A minibinder against a Streptomyces ATP-binding protein, followed mutation by mutation

The target is an ATP-binding protein from Streptomyces, and the surface addressed here sets a mixed chemical problem. One part is a greasy, proline-containing loop, Pro87 to Ser92, which offers Leu88 and Leu89 along with the polar His91 and Ser92. Beside it lies a helix presenting Trp105, Leu106, Asn109 and Thr110. The third part is a strand, Thr115 to Gly120, whose backbone can pair with a strand from a partner and whose side chains alternate between polar or charged and hydrophobic. A binder has to bury the oily parts without leaving the polar groups unsatisfied.

Target sequence: MGKVRGVRGATMPETARHTAGIRGADARRLAREVLAPHRVSERLLGDVLTVVGELVSNAIRHAGGVTAFDVRHMHGEVAVAVSDASPLLPHSAGTPVTVPGGFGWLLVNTMAARTEISVGPEGKTITAYLSVTATMA

The starting design is a 92-residue minibinder. Its first helix lies over the target loop, with Ile8, Ser11, Ile12 and Phe15 facing Pro87 to Pro90; Phe15 also reaches the target's Trp105 and Ile117. Its first strand, around Ser30 and Lys32, pairs through backbone hydrogen bonds with target residues Thr115, Ile117 and Val119.

Starting design: MEELYELIIESIIEFAKSFDLKPGQVVQNSLKLSEEFTEFVLEKLKDFDFDDDGKNKFKFYVEKNGKKYLIKIMRLSPTTLLIVIERLKDEN

Co-folded model of the target and the binder:
Amino acid sequence: MGKVRGVRGATMPETARHTAGIRGADARRLAREVLAPHRVSERLLGDVLTVVGELVSNAIRHAGGVTAFDVRHMHGEVAVAVSDASPLLPHSAGTPVTVPGGFGWLLVNTMAARTEISVGPEGKTITAYLSVTATMA
Amino acid sequence: MEELYELIIESIIEFAKSFDLKPGQVVQNSLKLSEEFTEFVLEKLKDFDFDDDGKNKFKFYVEKNGKKYLIKIMRLSPTTLLIVIERLKDEN
């Protein structure tokens, strides 16, 4: 596939902007596409896909859906970032039936080497970083 | 605006209390905010059940379902708070 937009598309990828409203199946497909050239282990790929599913599901169920989704491979790690429009961290504000620290969120924190939450007036981004070298023997 | 900020602070505290960890397990989460909001959060933490430990650290203990936790909120930079949640070991 050659150049599509010429000058306007030459310096800026548009993939991150086109991820608003992404659902779990498409998010996992995008993660596979991003990671395929890097030939990550089957275990790491499975862990990344699990984290993608949990973060996207939380955004859909608790924060009105995904506003941006990004997966990157760099410097010995994979970063999964999910944004939504709620500046509130997942919790029992009101009467929630699901606690973010339950099995799904703990699983993310167990699989990730670290997590980062960026909060602003337009919403939040949760980024989980998974180590490429944290797989099996 | 101030009411929204207070809701966000409450959500940070509820997030920190939401973990279900094994004894001795520790999790850490970096929280990035504007510098203005970071200052607001630190000032308002004194209105909650946090003991000011000095040196930009706040900590408190929580017991939930018979499980004891130590929660710390520490300022790492003008725009970054570190939230540390530790499940304390059970007493015999």
């Amino acid at each position: 596939m050659g150049k599509v937009r010429g000058v306007r598309g030459a310096t800026m990828p548009e993939t991150a902007r086109h991820t608003a409203g992404i659902r779990g199946a498409d998010a996992r497909r995008l993660a596979r596409e991003v990671l395929a050239p890097h030939r990550v282990s089957e275990r790491l790929l499975g862990d990344v896909l699990t984290v993608v599913g949990e973060l996207v599901s939380n955004a859909i169920r608790h924060a009105g859906g995904v506003t941006a989704f990004d997966v990157r491979h760099m410097h010995g790690e994979v970063a999964v970032a999910v944004s939504d429009a709620s500046p509130l961290l997942p919790h029992s504000a009101g009467t929630p039936v699901t606690v973010p620290g339950g099995f799904g969120w703990l699983l993310v924190n167990t699989m990730a080497a670290r997590t980062e939450i960026s909060v602003g007036p337009e919403g939040k981004t949760i980024t989980a970083y998974l180590s490429v070298t944290a797989t099996m023997a | 605006m101030e009411e929204l900020y207070e809701l966000i602070i409450e959500s940070i505290i509820e997030f920190a209390k939401s973990f279900d960890l094994k004894p001795g397990q520790v999790v850490q989460n970096s929280l990035k905010l504007s510098e203005e909001f970071t200052e607001f959060v630190l000032e308002k933490l004194k209105d909650f059940d946090f003991d000011d430990d000095g040196k930009n650290k706040f900590k408190f203990y929580v017991e939930k379902n018979g499980k004891k936790y130590l929660i710390k909120i520490m300022r790492l930079s003008p725009t970054t708070l570190l939230i540390v949640i530790e499940r304390l070991k059970d007493e015999n």

All structures and effects described here are computed: each effect is a structure prediction model's judgement of the interface, and no experiment has confirmed any of them.

The first round tested Leu31Ile, in the binder's first strand, and predicted affinity decreased. Leu31 had packed against the target's Leu89 and Ile117; the isoleucine kept only Leu89, and neighbouring Ser30 lost its packing on Glu116. Both side chains are equally oily, so the difference probably lies in shape, with the branch close to the backbone suiting this spot less well. Leu31 stayed.

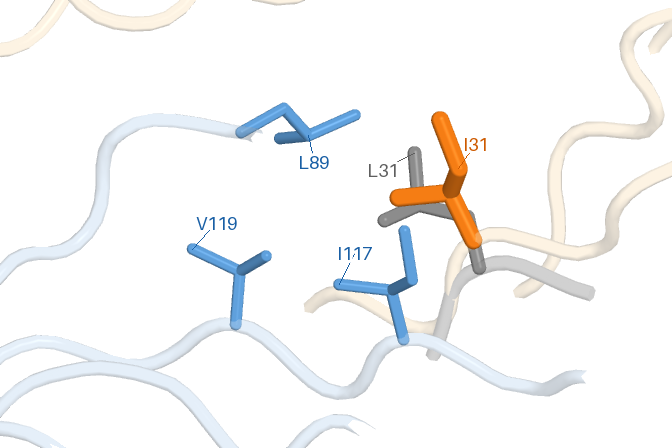
Close-up of Leu31Ile, with the old side chain in gray, the new one in orange, and target residues Leu89, Ile117 and Val119 in blue. These views use one predicted model apiece and draw its polar contacts as dashes; the description keeps to bonds found in a majority of the models.

Next came Leu21Tyr, in the loop before that strand, and it too was predicted to be damaging. The leucine had only grazed the target's Leu106, whereas the tyrosine packed against it more fully. The contacts therefore do not explain the loss, though the cost of fitting a larger, partly polar ring may have outweighed the gain. The current lead was still the starting design.

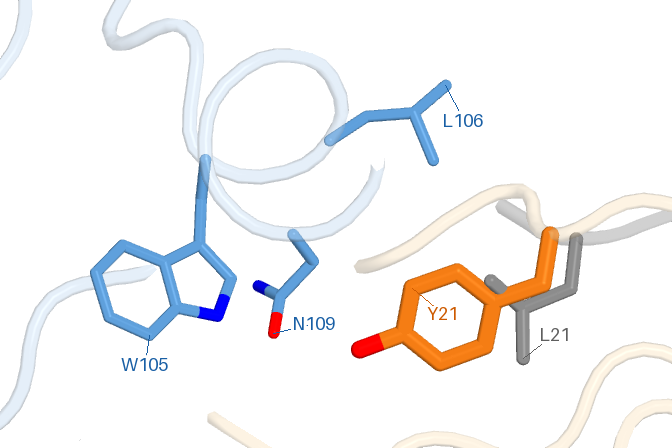
Close-up of Leu21Tyr beside target residues Trp105, Leu106 and Asn109.

A triple mutation followed, Glu14Gln + Phe19Ile + Gln25Met, and predicted affinity decreased sharply. Phe19 had packed on the target's Asn109, while Glu14 and Gln25 had made only marginal contacts, with His91 and Ser92 and with Leu106 and Thr110. The model could no longer place this variant reliably, so its new contacts cannot be read. Losing the aromatic ring at 19 may have contributed, but the three changes cannot be separated. None was kept.

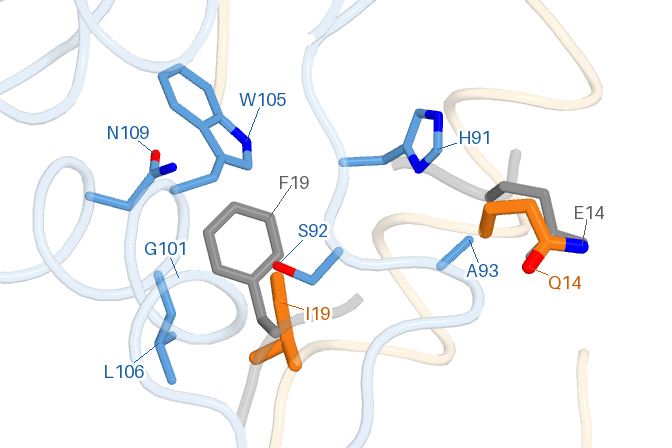
Close-up of Phe19Ile and Glu14Gln, with target residues including His91, Ser92, Trp105, Leu106 and Asn109.

The following round combined Leu7Tyr + Ile12Leu + Phe15Asn on the first helix, and was predicted to be severely damaging. Ile12 had packed on Leu89, Phe15 on Leu89, Pro90, Trp105 and Ile117, and Leu7 had sat at the edge of Leu88. No dependable placement came back. Putting a small polar asparagine in such an oily setting is a plausible cause, though not an isolated one. The starting design remained the lead.

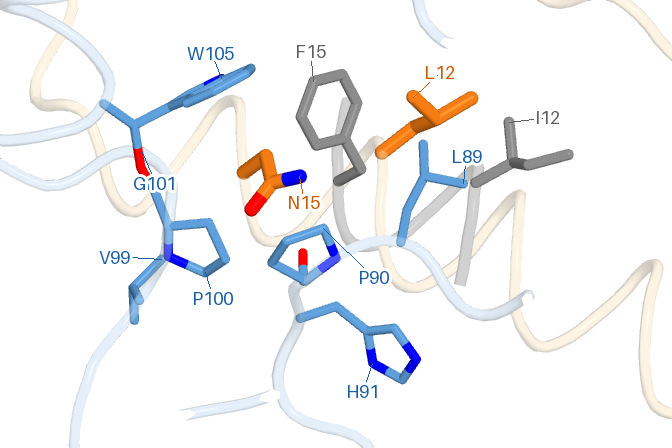
Close-up of Phe15Asn and Ile12Leu, laid onto the earlier design's pose, near target residues Leu89, Pro90, His91 and Trp105.

Position 15 came up again in Ile8Leu + Phe15Leu + Gln28Asn, for which a large drop in affinity was predicted. Ile8 had packed on Pro87 and Leu88, and Gln28 had lain close to Asn109 and Thr115. Again the binding pose was too uncertain to interpret. Leucine is oily but shorter than phenylalanine, so lost reach at 15 may have mattered; the two companion mutations leave that open. All three were dropped.

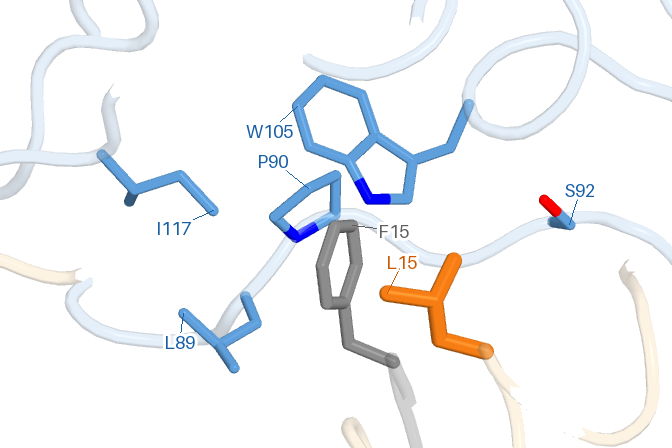
Close-up of Phe15Leu, with target residues Leu89, Pro90, Ser92, Trp105 and Ile117.

Leu4Tyr + Ser11Val + Leu21His was likewise predicted to be strongly damaging. Ser11 had used its side chain to hydrogen-bond the backbone of the target's Leu89 while also packing on Leu88 and Leu89. Valine cannot make that hydrogen bond, which is a likely part of the loss. With Leu4 and Leu21 altered too, and no trustworthy pose, the share of each is unknown. The current lead stood.

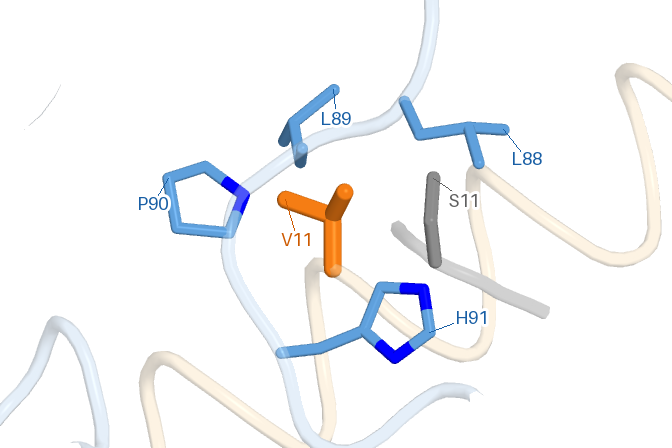
Close-up of Ser11Val, laid onto the earlier design's pose, with target residues Leu88, Leu89, Pro90 and His91.

Phe15Met was then tried alone and was predicted to be advantageous, so it was carried forward. The methionine kept the packing on Leu89, Pro90 and Trp105 but gave up Ile117. Elsewhere, Leu7 now packed on Leu88 and Phe19 on Leu106. A long, flexible, oily side chain may let the helix settle better against the loop than a rigid ring does.

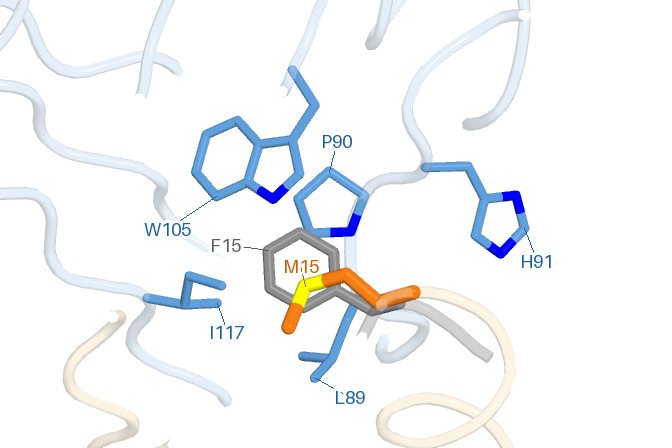
Close-up of Phe15Met, with target residues Leu89, Pro90, His91, Trp105 and Ile117.

On this new lead, Ser18Leu + Leu21Val + Leu33Gln brought a large predicted loss of affinity. Ser18 had hydrogen-bonded through its side chain to the backbone of the target's Ser92 and packed on His91, Leu21 had packed on Leu106, and Leu33 on Val119. The variant's pose was not reliable. Leucine at 18 cannot replace the hydrogen bond, and glutamine at 33 puts a polar group against an oily valine; either could have hurt. The Phe15Met design remained in front.

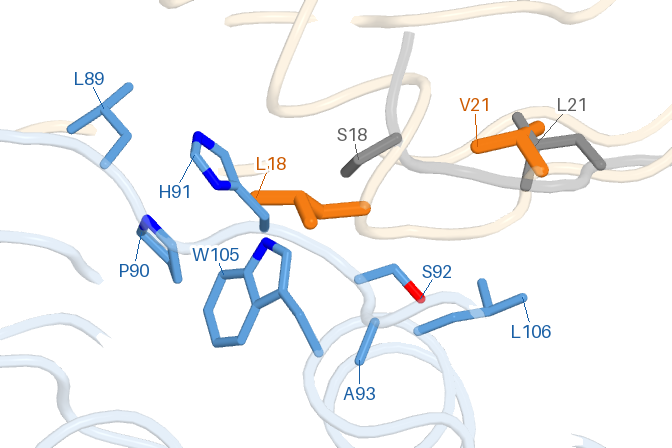
Close-up of Ser18Leu and Leu21Val, laid onto the earlier design's pose, near target residues including His91, Ser92, Trp105 and Leu106.

The next round, Leu4Phe + Phe37Asp + Lys89Pro, was predicted to be advantageous, and all three mutations were kept. Leu4 had made no steady contact, but Phe4 packed on the target's Pro87, Val119, Gly120 and Pro121. Positions 37 and 89 touched nothing on the target before or after. Glu14 also gained packing on His91, and Leu31 on Val119. The larger ring at 4 is the obvious candidate for the gain, but the round does not isolate it.

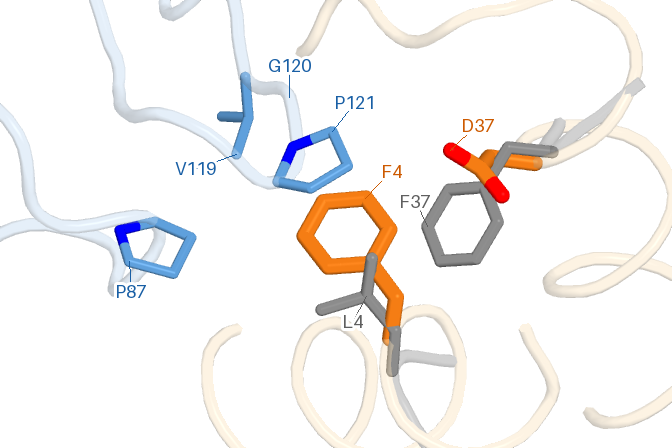
Close-up of Leu4Phe and Phe37Asp, with target residues Pro87, Val119, Gly120 and Pro121.

Asn29Arg, in the binder's first strand, was predicted to be highly damaging. Asn29 had hydrogen-bonded to the target's Asn109 and Thr115 and packed on Ile117. With arginine, the model lost confidence in the pose. A much longer, positively charged side chain probably does not fit where a compact polar one had sat. Asn29 was retained.

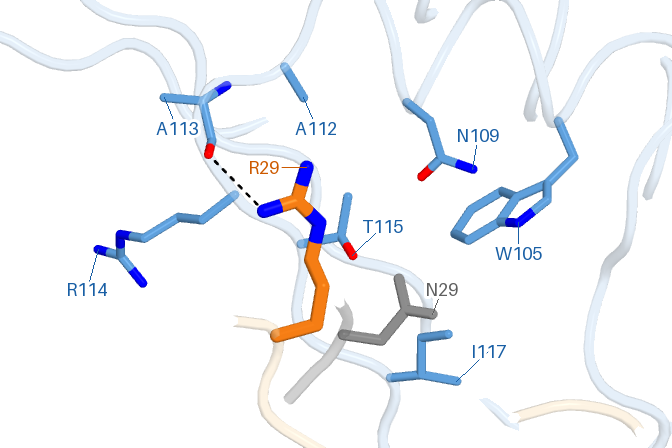
Close-up of Asn29Arg, with target residues including Trp105, Asn109, Arg114, Thr115 and Ile117.

Met15Gln returned to the middle of the helix, and predicted affinity decreased. Firm packing on Leu89, Pro90 and Trp105 gave way to glancing contacts, and the hydrogen bonds from Ser11 to Leu89 and from Asn29 to Thr115 disappeared. Glutamine is similar in length to methionine, so polarity is the likelier fault. Met15 stayed in the lead.

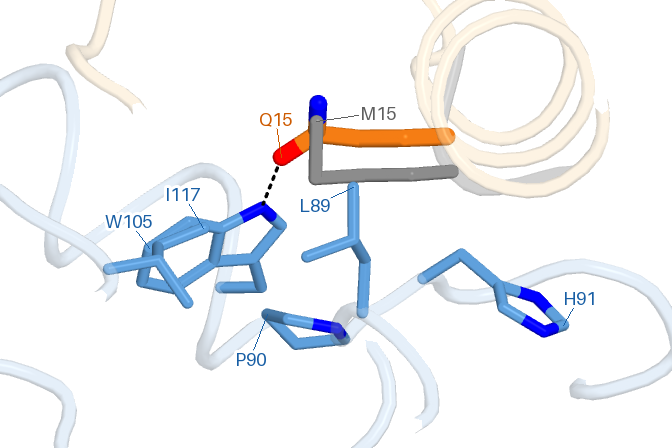
Close-up of Met15Gln, with target residues Leu89, Pro90, His91, Trp105 and Ile117.

Asp52Glu, in the second strand, was predicted to be advantageous and was adopted. Neither side chain had a steady contact with the target, so the interface does not explain the gain. An indirect effect through the binder's own fold is possible, but unproven.

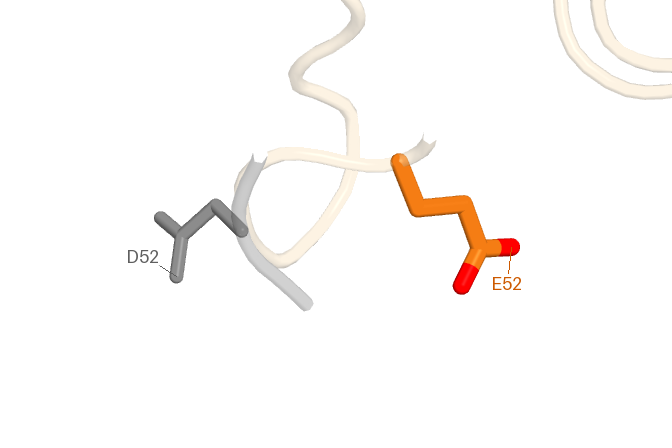
Close-up of Asp52Glu, with the old binder laid onto the new pose and no target residue near enough to be drawn.

Asn29Gln made a gentler change at position 29, yet predicted affinity decreased greatly. Glutamine hydrogen-bonded to Asn109 and Thr115 and packed on Trp105, but no longer on Ile117. The contacts look too well preserved to account for so large a loss; the extra length may simply be awkward here. Asn29 was kept once more.

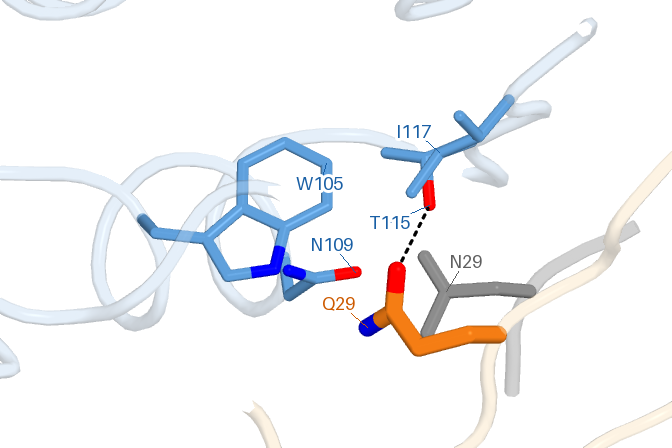
Close-up of Asn29Gln, with target residues Trp105, Asn109, Thr115 and Ile117.

Asp51Glu + Asn56Glu + Asn92Gln was tolerated, with predicted affinity essentially unchanged. All three positions lie away from the target and stayed that way, which fits the neutral result. With no gain to justify them, the mutations were not carried forward.

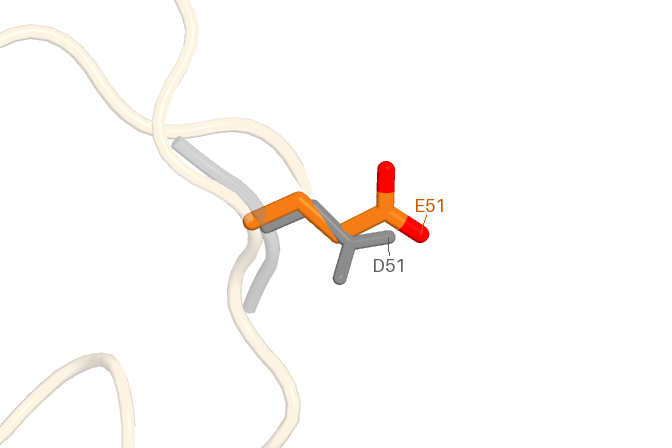
Close-up of Asp51Glu, with no target residue near enough to be drawn.

Asn29Gln reappeared in Asn29Gln + Ser30Thr + Phe40Lys, and the combination was predicted to be severely damaging. This time Gln29 kept both the Thr115 hydrogen bond and the Ile117 packing, so losing Ile117 cannot be the whole problem with glutamine. Thr30 held its backbone pairing with Ile117 but not with Thr115, and packing by Leu7 on Pro87 and Val27 on Asn109 was lost. Position 40 made no contact in either design. The blame cannot be divided, and the lead did not change.

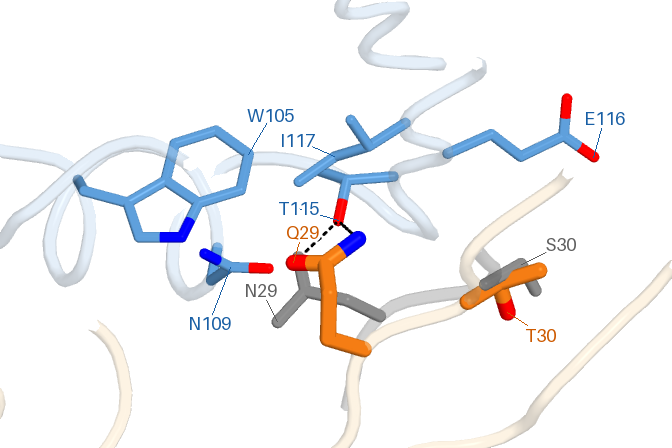
Close-up of Asn29Gln and Ser30Thr, with target residues Trp105, Asn109, Thr115, Glu116 and Ile117.

Leu33Met was tolerated, leaving predicted affinity about where it was. Both side chains packed on Val119, as might be expected of two flexible, oily residues, although Phe4 lost its contact with Pro87. Leu33 was retained.

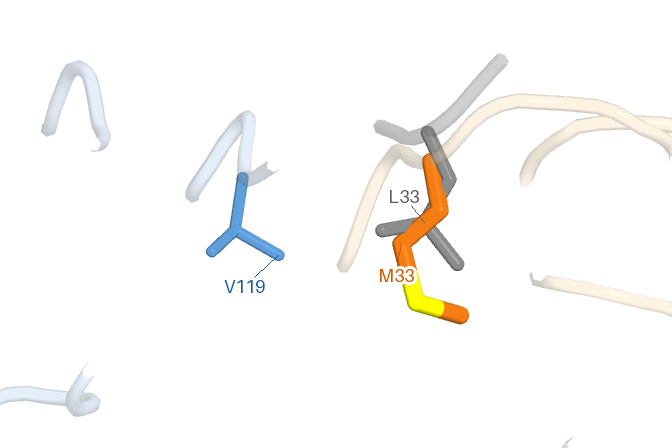
Close-up of Leu33Met, with target residue Val119.

The best design of the run is therefore the one that combines Leu4Phe, Phe15Met, Phe37Asp, Asp52Glu and Lys89Pro, with a large predicted improvement over the start.

Final design: MEEFYELIIESIIEMAKSFDLKPGQVVQNSLKLSEEDTEFVLEKLKDFDFDEDGKNKFKFYVEKNGKKYLIKIMRLSPTTLLIVIERLPDEN

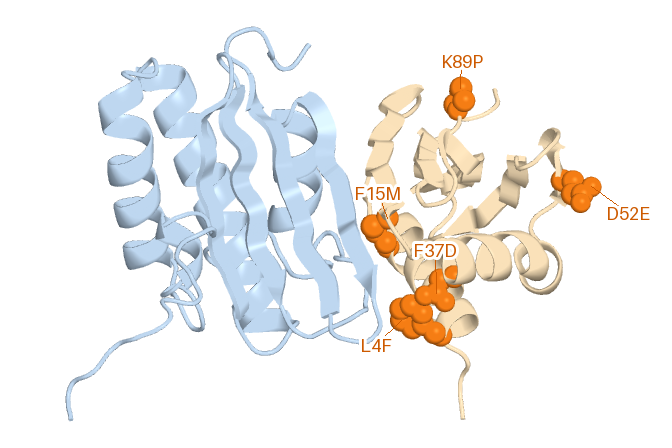
The whole final complex, with the target in pale blue, the binder in pale orange, and the side chains that differ from the start shown as orange spheres.

For this target, the predictions favor a helix with an oily face against Pro87 to Pro90. Position 15 carries much of it and wants a long, flexible, hydrophobic side chain: methionine beat phenylalanine, and glutamine was worse. Asparagine and leucine failed there only in combinations. An aromatic residue at 4 looks useful near Pro87, Gly120 and Pro121, though it was never tested alone. Serines at 11 and 18 appear worth keeping for their hydrogen bonds to the loop backbone, with the same caveat. On the pairing strand, position 29 wants a compact asparagine; both arginine and glutamine were strongly disfavored on their own. Leucine suits 31 better than isoleucine, leucine or methionine serves at 33 against Val119, and leucine is preferred to tyrosine at 21. What to avoid is polarity beneath the helix, extra length at 29, and the assumption that more contact always means predicted tighter binding.